Antibody variants against the SsaALP peptidase domain

The target is the peptidase C51 domain of the probable autolysin SsaALP from Staphylococcus aureus.

Target sequence (residues cited without a prefix): TPTATTGSNGNASSFNHQNLYTAGQCTWYVFDRRAQAGSPISTYWSDAKYWAGNAANDGYQVNNTPSVGSIMQSTPGPYGHVAYVERVNGDGSILISEMNYTYGPYNMNYRTIPASEVSSYAFIH

Starting Fv (H: heavy, L: light, each numbered sequentially): VH: EVQLVQSGAEVKKPGASVKVSCKASGYSFTSSFFHWVRQAPGQGLEWIGYIYPGPGRTTYARKFQGRVTMTADTSTSTVYMELSSLRSEDTAVYYCARSIEVWPNVLDYWGQGTLVTVSS VL: DVQVTQSPSSLSASVGDRVTITCRSSQSPSNPDIEQMASWYLHKPGKAPQLLIYETSSRASGVPDRFSGSGSGTDFTLTISSLQPEDFATYYCQQKYGSTITFGQGTKVEIK

Modelled complex:
């Protein structure tokens, strides 16, 4: 279920989505971005490096092919990283949005991932 | 519907402080960033900073470091901006504005503005 | 500090004209992987500012399709394809650098 906070009426002041990822982290951002897009995910997938496996266990499709709205997951480093695919370009490159990539917690940015690198990542649909 | 309702106009002397409130409704308070932006007469928009009420995180523009404090009261869904050591150049309309977590710098809803006049 | 400069600072135009406003920042993001984006706001006297464009080219809800945005790097453009009487206003671009936001100085559009 997406969030307890996905109410659709014009008065949304009391909504809370149940995002238990650490605030300001990449996982926290992607959880919220998926919820905003109507494609909710679990708040219990732990560190980013575990997301592909945990998503598969929860019945999500996981492969190496991006789609708009999918989650790009990488495993380098102690915690891994996740990002949201905003656009898939005609040349096979993708635009992602992410948080805590270079400017620290709560700082969102965009990157273009070259087509030559896309197949090296996991995508959670 | 998201609404941001600000406190009324203030007249202050140089050296005083002002505290402007912004009450939010229509969206989850703790999942929003609340920004403060001012416009002095004849000038453009100037970003002051934001508060994210969940963890209480604030970020201030360098120009305002040391003079501004932003706070939030989750029980009333209200954010506050306090500006101290006022000068005549602080005369401006002060706006609160909201962004959501997934677009933290996109100010999609704005309060009506609060005129703060600093005069000797 | 990053400066964001709009051009022109003001203009006068007739209903139906195509209007183009540019927004240029004084520096690129420090990390070369980062794609910079711009947002655009409309501000009329006595009213709160109104979001027009976010993520460089996406129109906010309710914004007419005569408004479009484009650009990349340090240079961004707002275009009004056919100016209407209700479009007289001051327009501001906004860019983000790290954790901070910078507005351009504004462009006043006057309708004859």
């Amino acid at each position: 279920t997406p969030t307890a906070t996905t109410g659709s009426n014009g008065n949304a002041s009391s909504f809370n989505h149940q995002n238990l990822y650490t605030a300001g982290q990449c996982t926290w951002y992607v959880f919220d971005r998926r919820a905003q897009a109507g494609s909710p995910i679990s708040t219990y997938w732990s560190d980013a490096k575990y997301w592909a496996g945990n998503a598969a266990n929860d019945g999500y499709q996981v492969n190496n092919t991006p789609s708009v709205g999918s989650i790009m997951q990488s495993t380098p480093g102690p915690y891994g990283h996740v990002a949201y695919v905003e656009r898939v370009n005609g040349d096979g490159s993708i635009l992602i949005s992410e948080m805590n990539y270079t400017y620290g917690p709560y700082n969102m940015n965009y990157r273009t991932i070259p087509a030559s690198e896309v197949s090296s990542y996991a995508f959670i649909h | 519907e998201v609404q941001l309702v600000q406190s009324g106009a203030e007249v202050k002397k140089p050296g005083a402080s002002v505290k402007v409130s912004c009450k939010a409704s229509g969206y989850s308070f703790t999942s929003s960033f609340f920004h403060w932006v001012r416009q002095a007469p004849g000038q453009g928009l100037e970003w002051i900073g934001y508060i994210y009420p969940g963890p209480g995180r604030t970020t201030y523009a360098r120009k305002f470091q040391g003079r501004v404090t932003m706070t939030a009261d989750t029980s009333t869904s209200t954010v506050y901006m306090e500006l101290s050591s006022l000068r005549s150049e602080d005369t401006a309309v002060y706006y609160c504005a909201r962004s959501i977590e997934v677009w933290p710098n996109v100010l999609d809803y704005w309060g009506q503005g609060t005129l703060v006049t600093v005069s000797s | 500090d990053v400066q964001v400069t709009q051009s022109p600072s003001s203009l006068s135009a007739s209903v139906g004209d195509r209007v183009t406003i540019t927004c240029r920042s004084s520096q690129s993001p420090s990390n070369p992987d980062i794609e910079q984006m711009a947002s655009w706001y409309l501000h009329k006297p006595g009213k709160a500012p109104q979001l027009l464009i976010y993520e460089t080219s996406s129109r906010a809800s309710g914004v007419p399709d005569r408004f479009s945005g484009s650009g990349s790097g340090t240079d961004f453009t707002l275009t009004i394809s056919s100016l209407q009487p209700e479009d007289f206003a001051t327009y501001y671009c906004q860019q983000k650098y790290g954790s901070t936001i910078t507005f351009g100085q504004g462009t006043k559009v006057e309708i004859k």

All structures and effects described here come from computation, with none measured by experiment.

Round 1. H:R57Y replaces a CDR-H2 arginine that lies against target Tyr106. The variant ranks far worse than the starting design, which remains the reference. No reliable pose emerges, so the contacts offer no explanation.

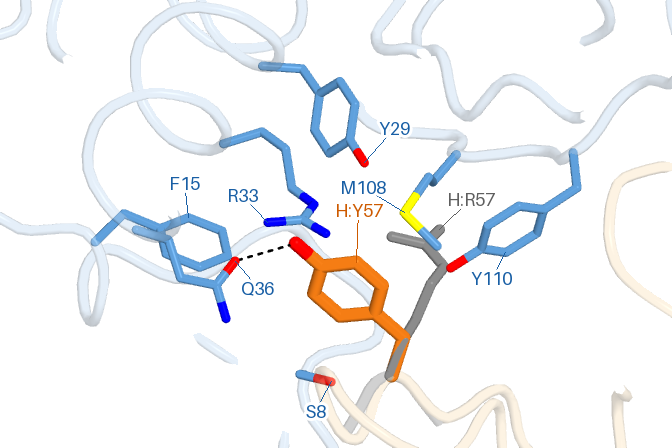
H:R57Y near Tyr29, Arg33 and Gln36, with the old binder overlaid on the new pose (old side chain gray, new orange, target blue). These views use one predicted model apiece and draw its polar contacts as dashes; the text follows the consensus of the predictions, so the two can differ.

Round 2. L:N31D puts a charge on a CDR-L1 residue that hydrogen-bonds to Thr102. Computed binding goes up slightly, and this becomes the reference. The aspartate only grazes Tyr101 and Thr102, and L:Asp33 loses its bond to Tyr101, so the local contacts do not explain the gain.

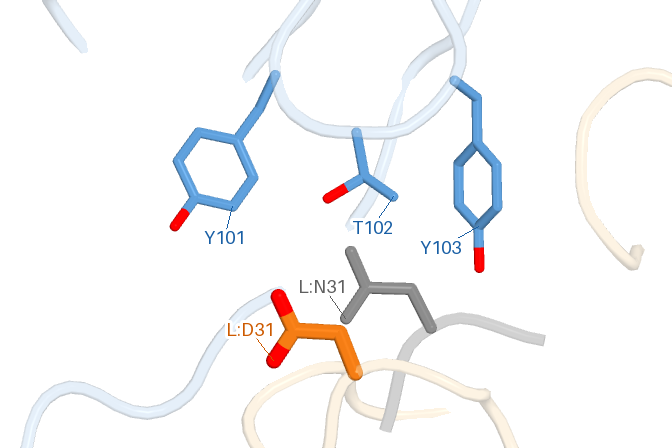
L:N31D beside Tyr101, Thr102 and Tyr103.

Round 3. L:A60H enlarges a CDR-L2 residue that has no persistent target contact. The predicted effect is strongly negative. The complex cannot be modelled with confidence, and the cause is unclear.

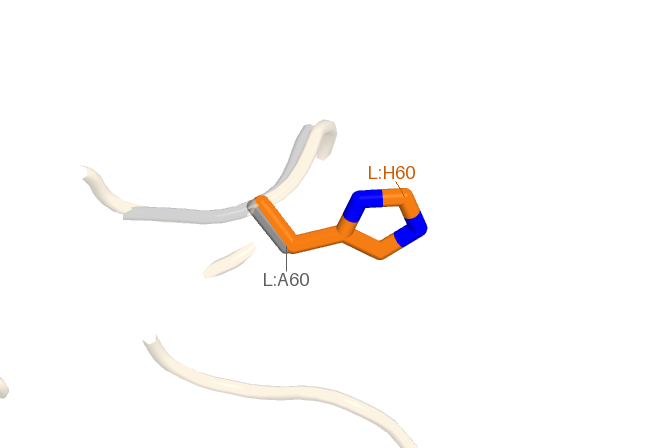
L:A60H, old binder overlaid on the new pose, with no target residue close enough to draw.

Round 4. H:R57Y returns, now alongside L:Asp31, where the arginine touches Tyr106 and hydrogen-bonds to the Pro105 backbone. The variant is predicted to bind more tightly and is carried forward. H:Tyr57 rests on Tyr106, which gains H:Phe33 as a partner and loses H:Pro55. Aromatic clustering may help, but given round 1, any benefit seems to depend on the background or the modelled pose.

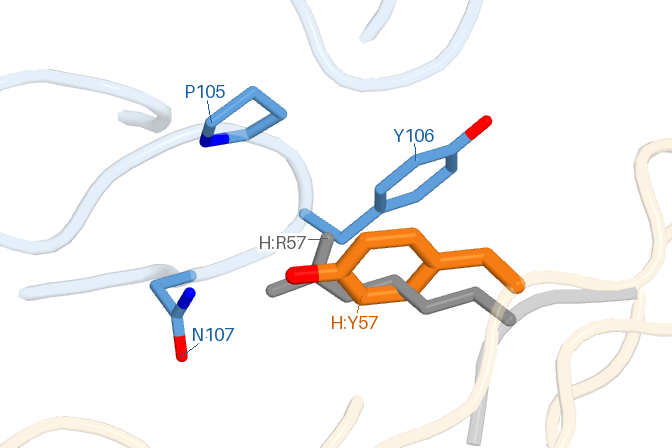
H:R57Y beside Pro105, Tyr106 and Asn107.

Round 5. H:Y52V exchanges a CDR-H2 ring that contacts both Trp28 and Tyr106. It is predicted to weaken binding. Valine keeps Tyr106 but loses Trp28, suggesting that it takes a larger side chain to span the two.

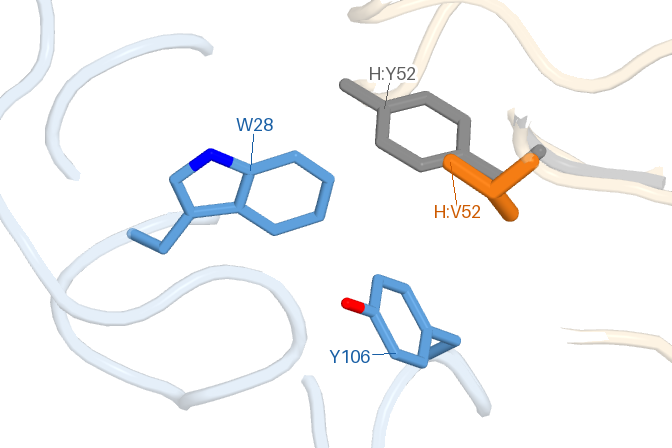
H:Y52V with Trp28 and Tyr106.

Round 6. H:V102W + H:W103S + L:G98Y alters both CDR3 loops. H:Val102 sits against helical residues Tyr29, Asp32, Arg33 and Gln36, H:Trp103 touches Gln36, and L:Gly98 skims Tyr103 and Asn107. Computed binding goes down sharply, with no dependable pose. Crowding by either new ring is plausible, but the three effects cannot be separated.

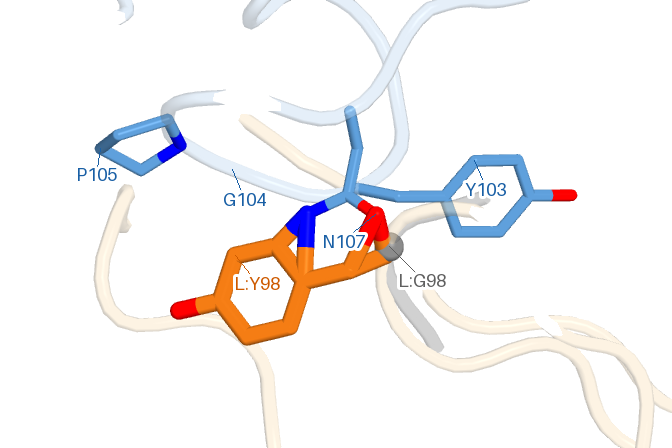
L:G98Y near Tyr103, Pro105 and Asn107, with the old binder overlaid on the new pose.

Round 7. In H:Y57I + H:N105L + L:K96S, the outgoing tyrosine contacts Tyr106, the asparagine brushes Met108, and the CDR-L3 lysine hydrogen-bonds to the Met108 backbone. The combination ranks far worse. Isoleucine still meets Tyr106, but neither leucine nor serine holds a contact, and H:Phe33 leaves Tyr106. Lost packing and the missing lysine bond may both contribute.

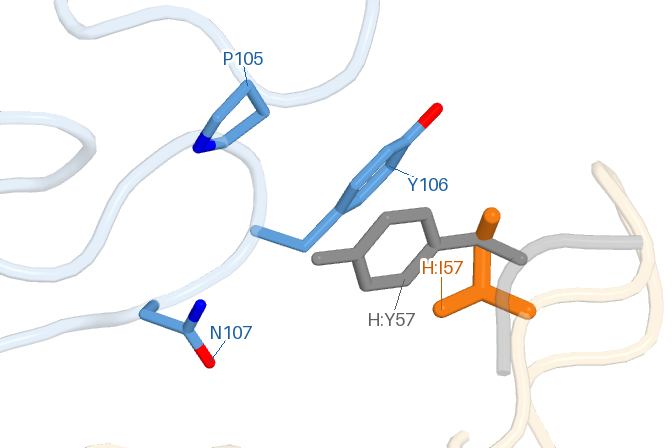
H:Y57I beside Pro105, Tyr106 and Asn107.

Round 8. L:K96Q changes only the lysine bonded to the Met108 backbone. The predicted effect is probably negative. Glutamine preserves that bond, so any cost may reflect the missing charge or shorter reach.

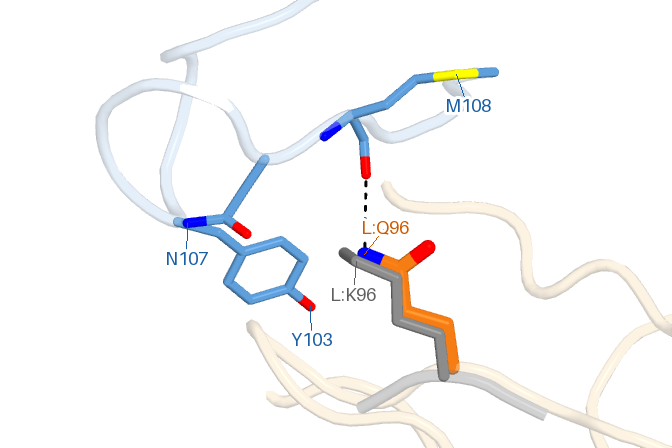
L:K96Q with Tyr103, Asn107 and Met108.

Round 9. H:E101Y replaces a CDR-H3 glutamate lying against Trp28 and the similarly charged Asp32. The variant is predicted to bind much more weakly. Yet tyrosine hydrogen-bonds to Asn19, Asp32 and the Trp28 backbone. Across the interface, L:Asp33 loses its backbone bond to Thr112 and L:Glu35 loses some packing, so accommodating the ring may shift CDR-L1 against the target strand.

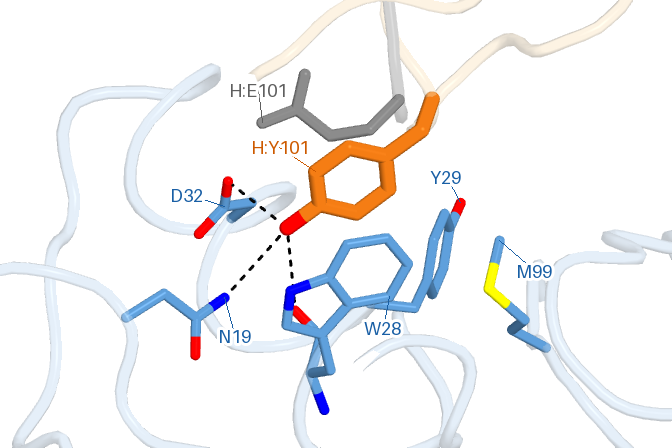
H:E101Y among Asn19, Trp28, Tyr29 and Asp32.

Round 10. L:I34Y introduces a ring where CDR-L1 lightly touches Thr102, Tyr103 and the strand from Asn109 to Arg111. It ranks far worse. The pose is uncertain, so a lack of room for tyrosine is only a guess.

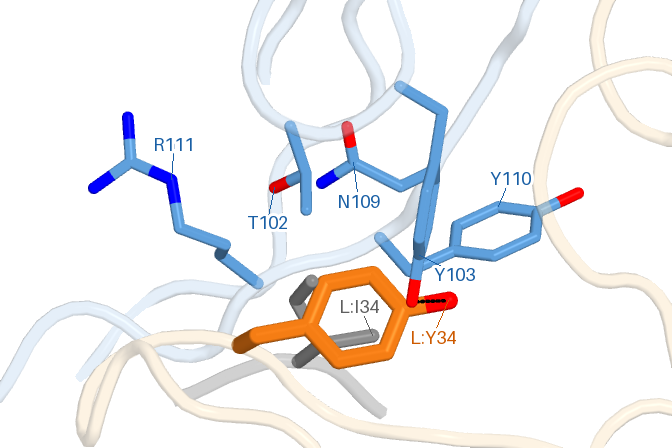
L:I34Y near Thr102, Tyr103, Asn109 and Arg111.

Round 11. H:E101S + H:W103F + L:D33N changes the glutamate beside Trp28 and Asp32, the tryptophan on Gln36, and an aspartate that touches Arg111 and pairs backbones with Thr112. The set is predicted to strengthen binding and becomes the reference. Serine keeps Trp28 and hydrogen-bonds to Asp32, phenylalanine makes only glancing contacts, and asparagine retains the aspartate's partners. L:Ser99 also gains a bond to Asn107. Trading charge repulsion for a compact hydrogen-bond donor is a likely reason, though no replacement is isolated.

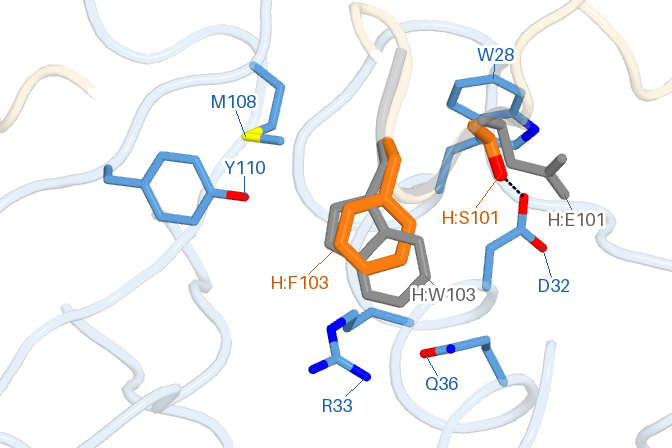
H:E101S + H:W103F with Trp28, Asp32, Gln36 and Met108.

Round 12. L:E35K + L:K96T + L:G98N involves a glutamate that contacts Leu95 and bonds to Tyr110 and Thr112, the lysine now bonded to Asn107 as well as Met108, and a glycine whose backbone bonds to Asn107. Computed binding goes down. L:Lys35 keeps Leu95 and the backbone pairing with Tyr110 but loses Thr112, threonine has no stable contact, and asparagine leans on Tyr103. The lost hydrogen bonds in both loops probably share the blame.

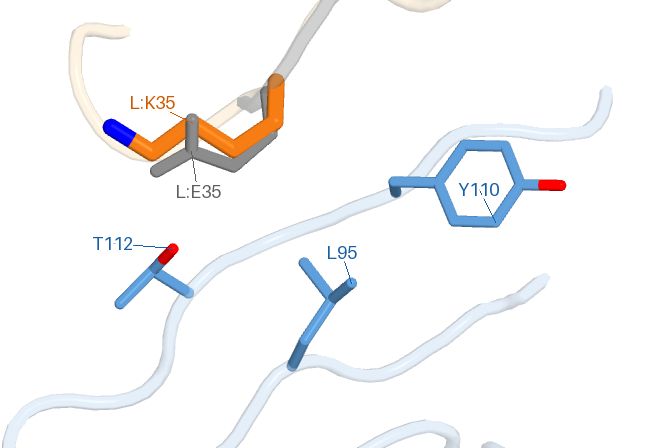
L:E35K beside Leu95, Tyr110 and Thr112.

Round 13. L:K96Q is repeated, this time with the lysine bonding to both Asn107 and Met108. It ranks slightly worse. Glutamine holds the Met108 backbone, but Asn107 loses its bonds to this position, L:Gly98 and L:Ser99. Lysine may help seat the whole loop.

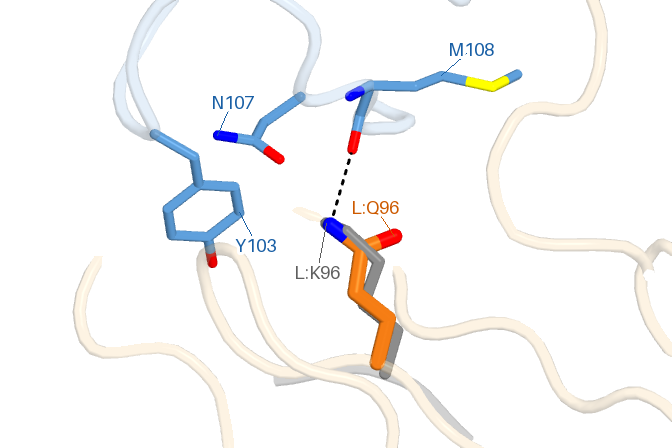
L:K96Q near Tyr103, Asn107 and Met108.

Round 14. L:K96N puts a shorter amide in place of the same doubly bonded lysine. The predicted effect is negative. Asparagine holds neither partner, and the neighbouring bonds to Asn107 disappear again. The milder result with glutamine suggests that reaching the Met108 backbone matters.

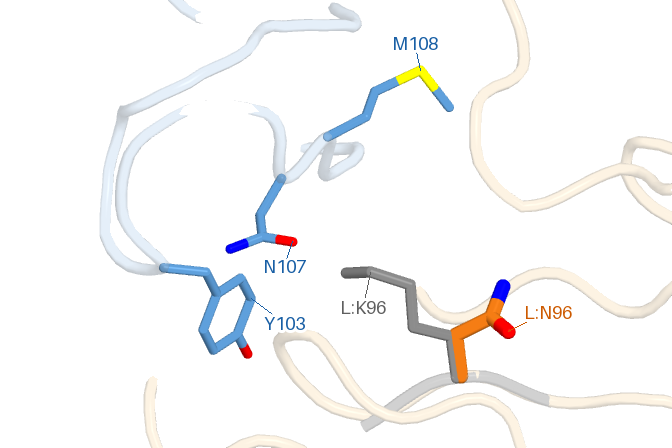
L:K96N near Tyr103, Asn107 and Met108.

Round 15. H:V102Y + H:F103Q + L:K96L replaces the valine on Asp32, Arg33 and Gln36, the phenylalanine skimming Gln36, Met108 and Tyr110, and that lysine again. This variant is predicted to bind more weakly. Tyrosine lies along the helix, while glutamine and leucine merely brush Met108. Leucine's side chain cannot hydrogen-bond, a likely cost, although the heavy-chain replacements may contribute.

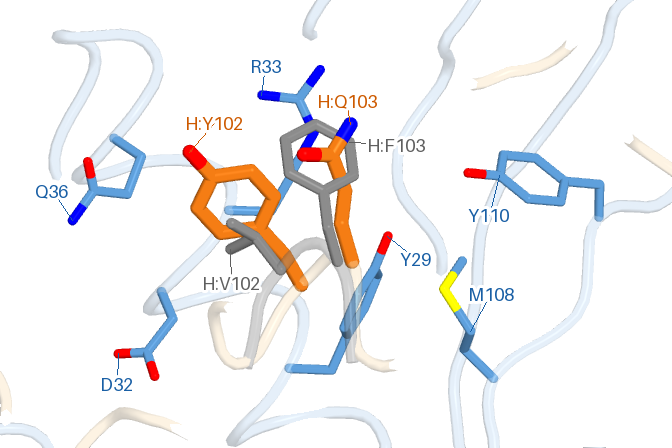
H:V102Y + H:F103Q with Tyr29, Arg33, Gln36 and Met108.

Round 16. H:F33M swaps a CDR-H1 ring resting on Trp28 and Tyr106 for a flexible chain. Computed binding goes down. Methionine loses Trp28 and scarcely reaches Tyr106, and H:Ser101 lets go of Trp28 and Asp32. A flat, rigid ring appears to suit this aromatic pair better.

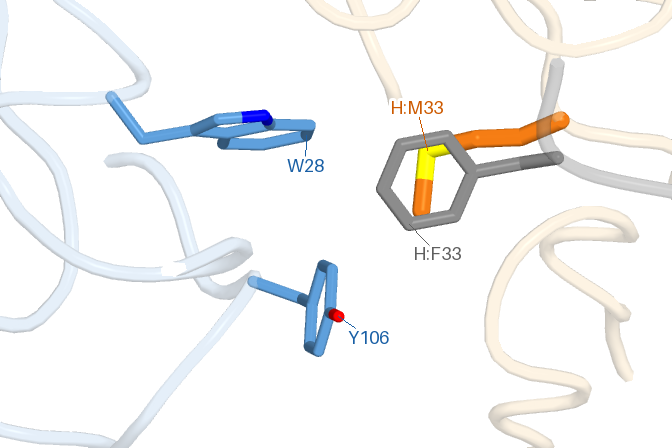
H:F33M with Trp28 and Tyr106.

Round 17. H:P104L + L:Y97H + L:S99N changes a CDR-H3 proline on Met108, a tyrosine without lasting target contact, and the serine bonded to Asn107. The result ranks far worse. Leucine and asparagine keep those partners and histidine adds none, so the contacts do not account for it. Altered loop shape is one possibility.

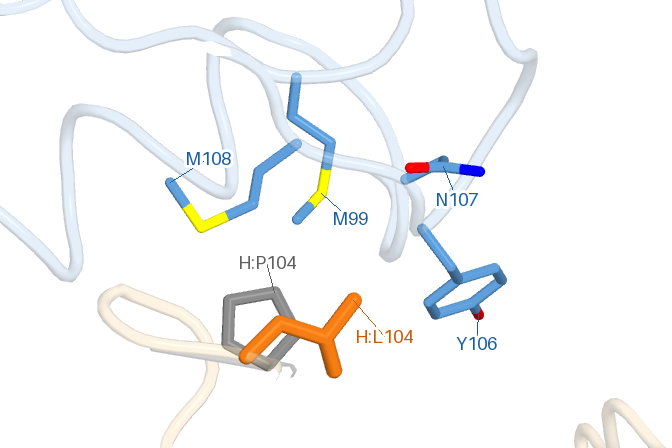
H:P104L among Met99, Tyr106, Asn107 and Met108.

Round 18. H:P104M + L:N33W + L:I34Q replaces the proline on Met108, the asparagine at Arg111 and Thr112, and the isoleucine now against Tyr103. It is predicted to weaken binding greatly. Methionine spreads from Tyr106 to Met108, tryptophan trades Arg111 for Pro114, and glutamine bonds to Tyr103, but L:Gly98 and L:Ser99 lose their bonds to Asn107. Both variants lacking the proline fare badly, hinting that its rigidity matters without proving it.

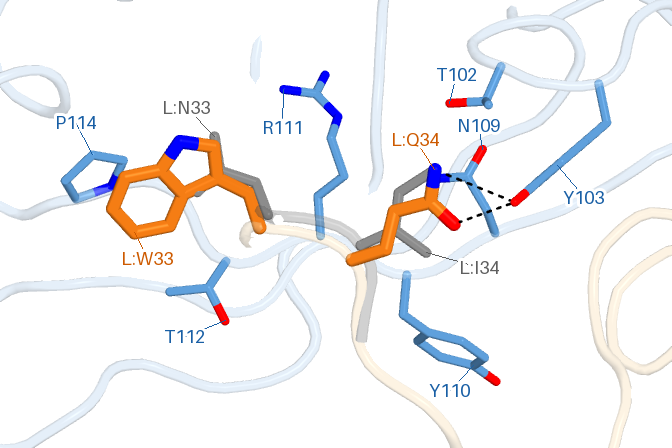
L:N33W + L:I34Q near Tyr103, Arg111, Thr112 and Pro114.

Round 19. H:F33A trims the side chain on Trp28 and Tyr106 to a methyl group. The variant ranks worse. Alanine makes no sustained contact, and H:Tyr52 also loses Trp28. As with methionine, removing the ring seems to unsettle its neighbours.

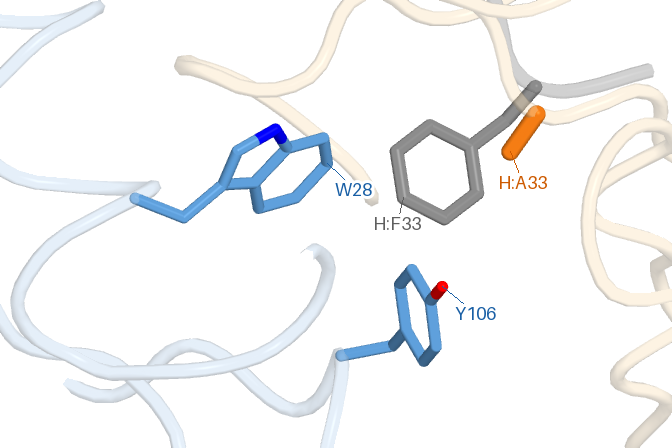
H:F33A with Trp28 and Tyr106.

The best design overall is the round 11 reference, carrying H:R57Y + H:E101S + H:W103F + L:N31D + L:D33N. It ranks far better than the start, and its interface is modelled with confidence.

Final sequence: VH: EVQLVQSGAEVKKPGASVKVSCKASGYSFTSSFFHWVRQAPGQGLEWIGYIYPGPGYTTYARKFQGRVTMTADTSTSTVYMELSSLRSEDTAVYYCARSISVFPNVLDYWGQGTLVTVSS VL: DVQVTQSPSSLSASVGDRVTITCRSSQSPSDPNIEQMASWYLHKPGKAPQLLIYETSSRASGVPDRFSGSGSGTDFTLTISSLQPEDFATYYCQQKYGSTITFGQGTKVEIK

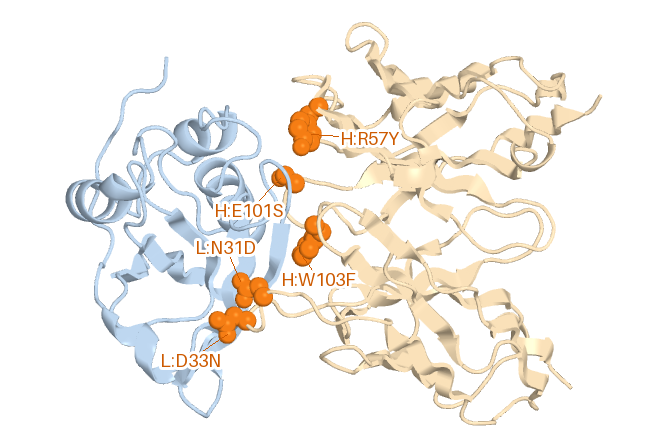
The final complex, with the target pale blue, the binder pale orange and side chains that differ from the start as orange spheres.

Against this target, the predictions favor aromatic rings around Trp28 and Tyr106: H:Phe33 and H:Tyr52 span both, while H:Tyr57 touches Tyr106 and helps in one of the two backgrounds tried. Along the helix they favor compact residues, with neutral H:Ser101 bonding to Asp32 and H:Val102 against Arg33 and Gln36. Nearby, H:Pro104 covers Met108. The evidence for these CDR-H3 choices comes mostly from combined replacements.

On the light chain, the predictions favor a long hydrogen-bond donor, L:Lys96, reaching Asn107 and the Met108 backbone, supported by small L:Gly98 and L:Ser99. L:Asn33 and L:Glu35 pair backbone to backbone with the strand at Thr112 and Tyr110. They disfavor removing the rings that span Trp28 and Tyr106, shortening L:Lys96, and putting bulky rings in place of H:Ser101, L:Ile34 or L:Ala60. Extra local contacts are a poor guide when hydrogen bonds elsewhere in the interface are lost.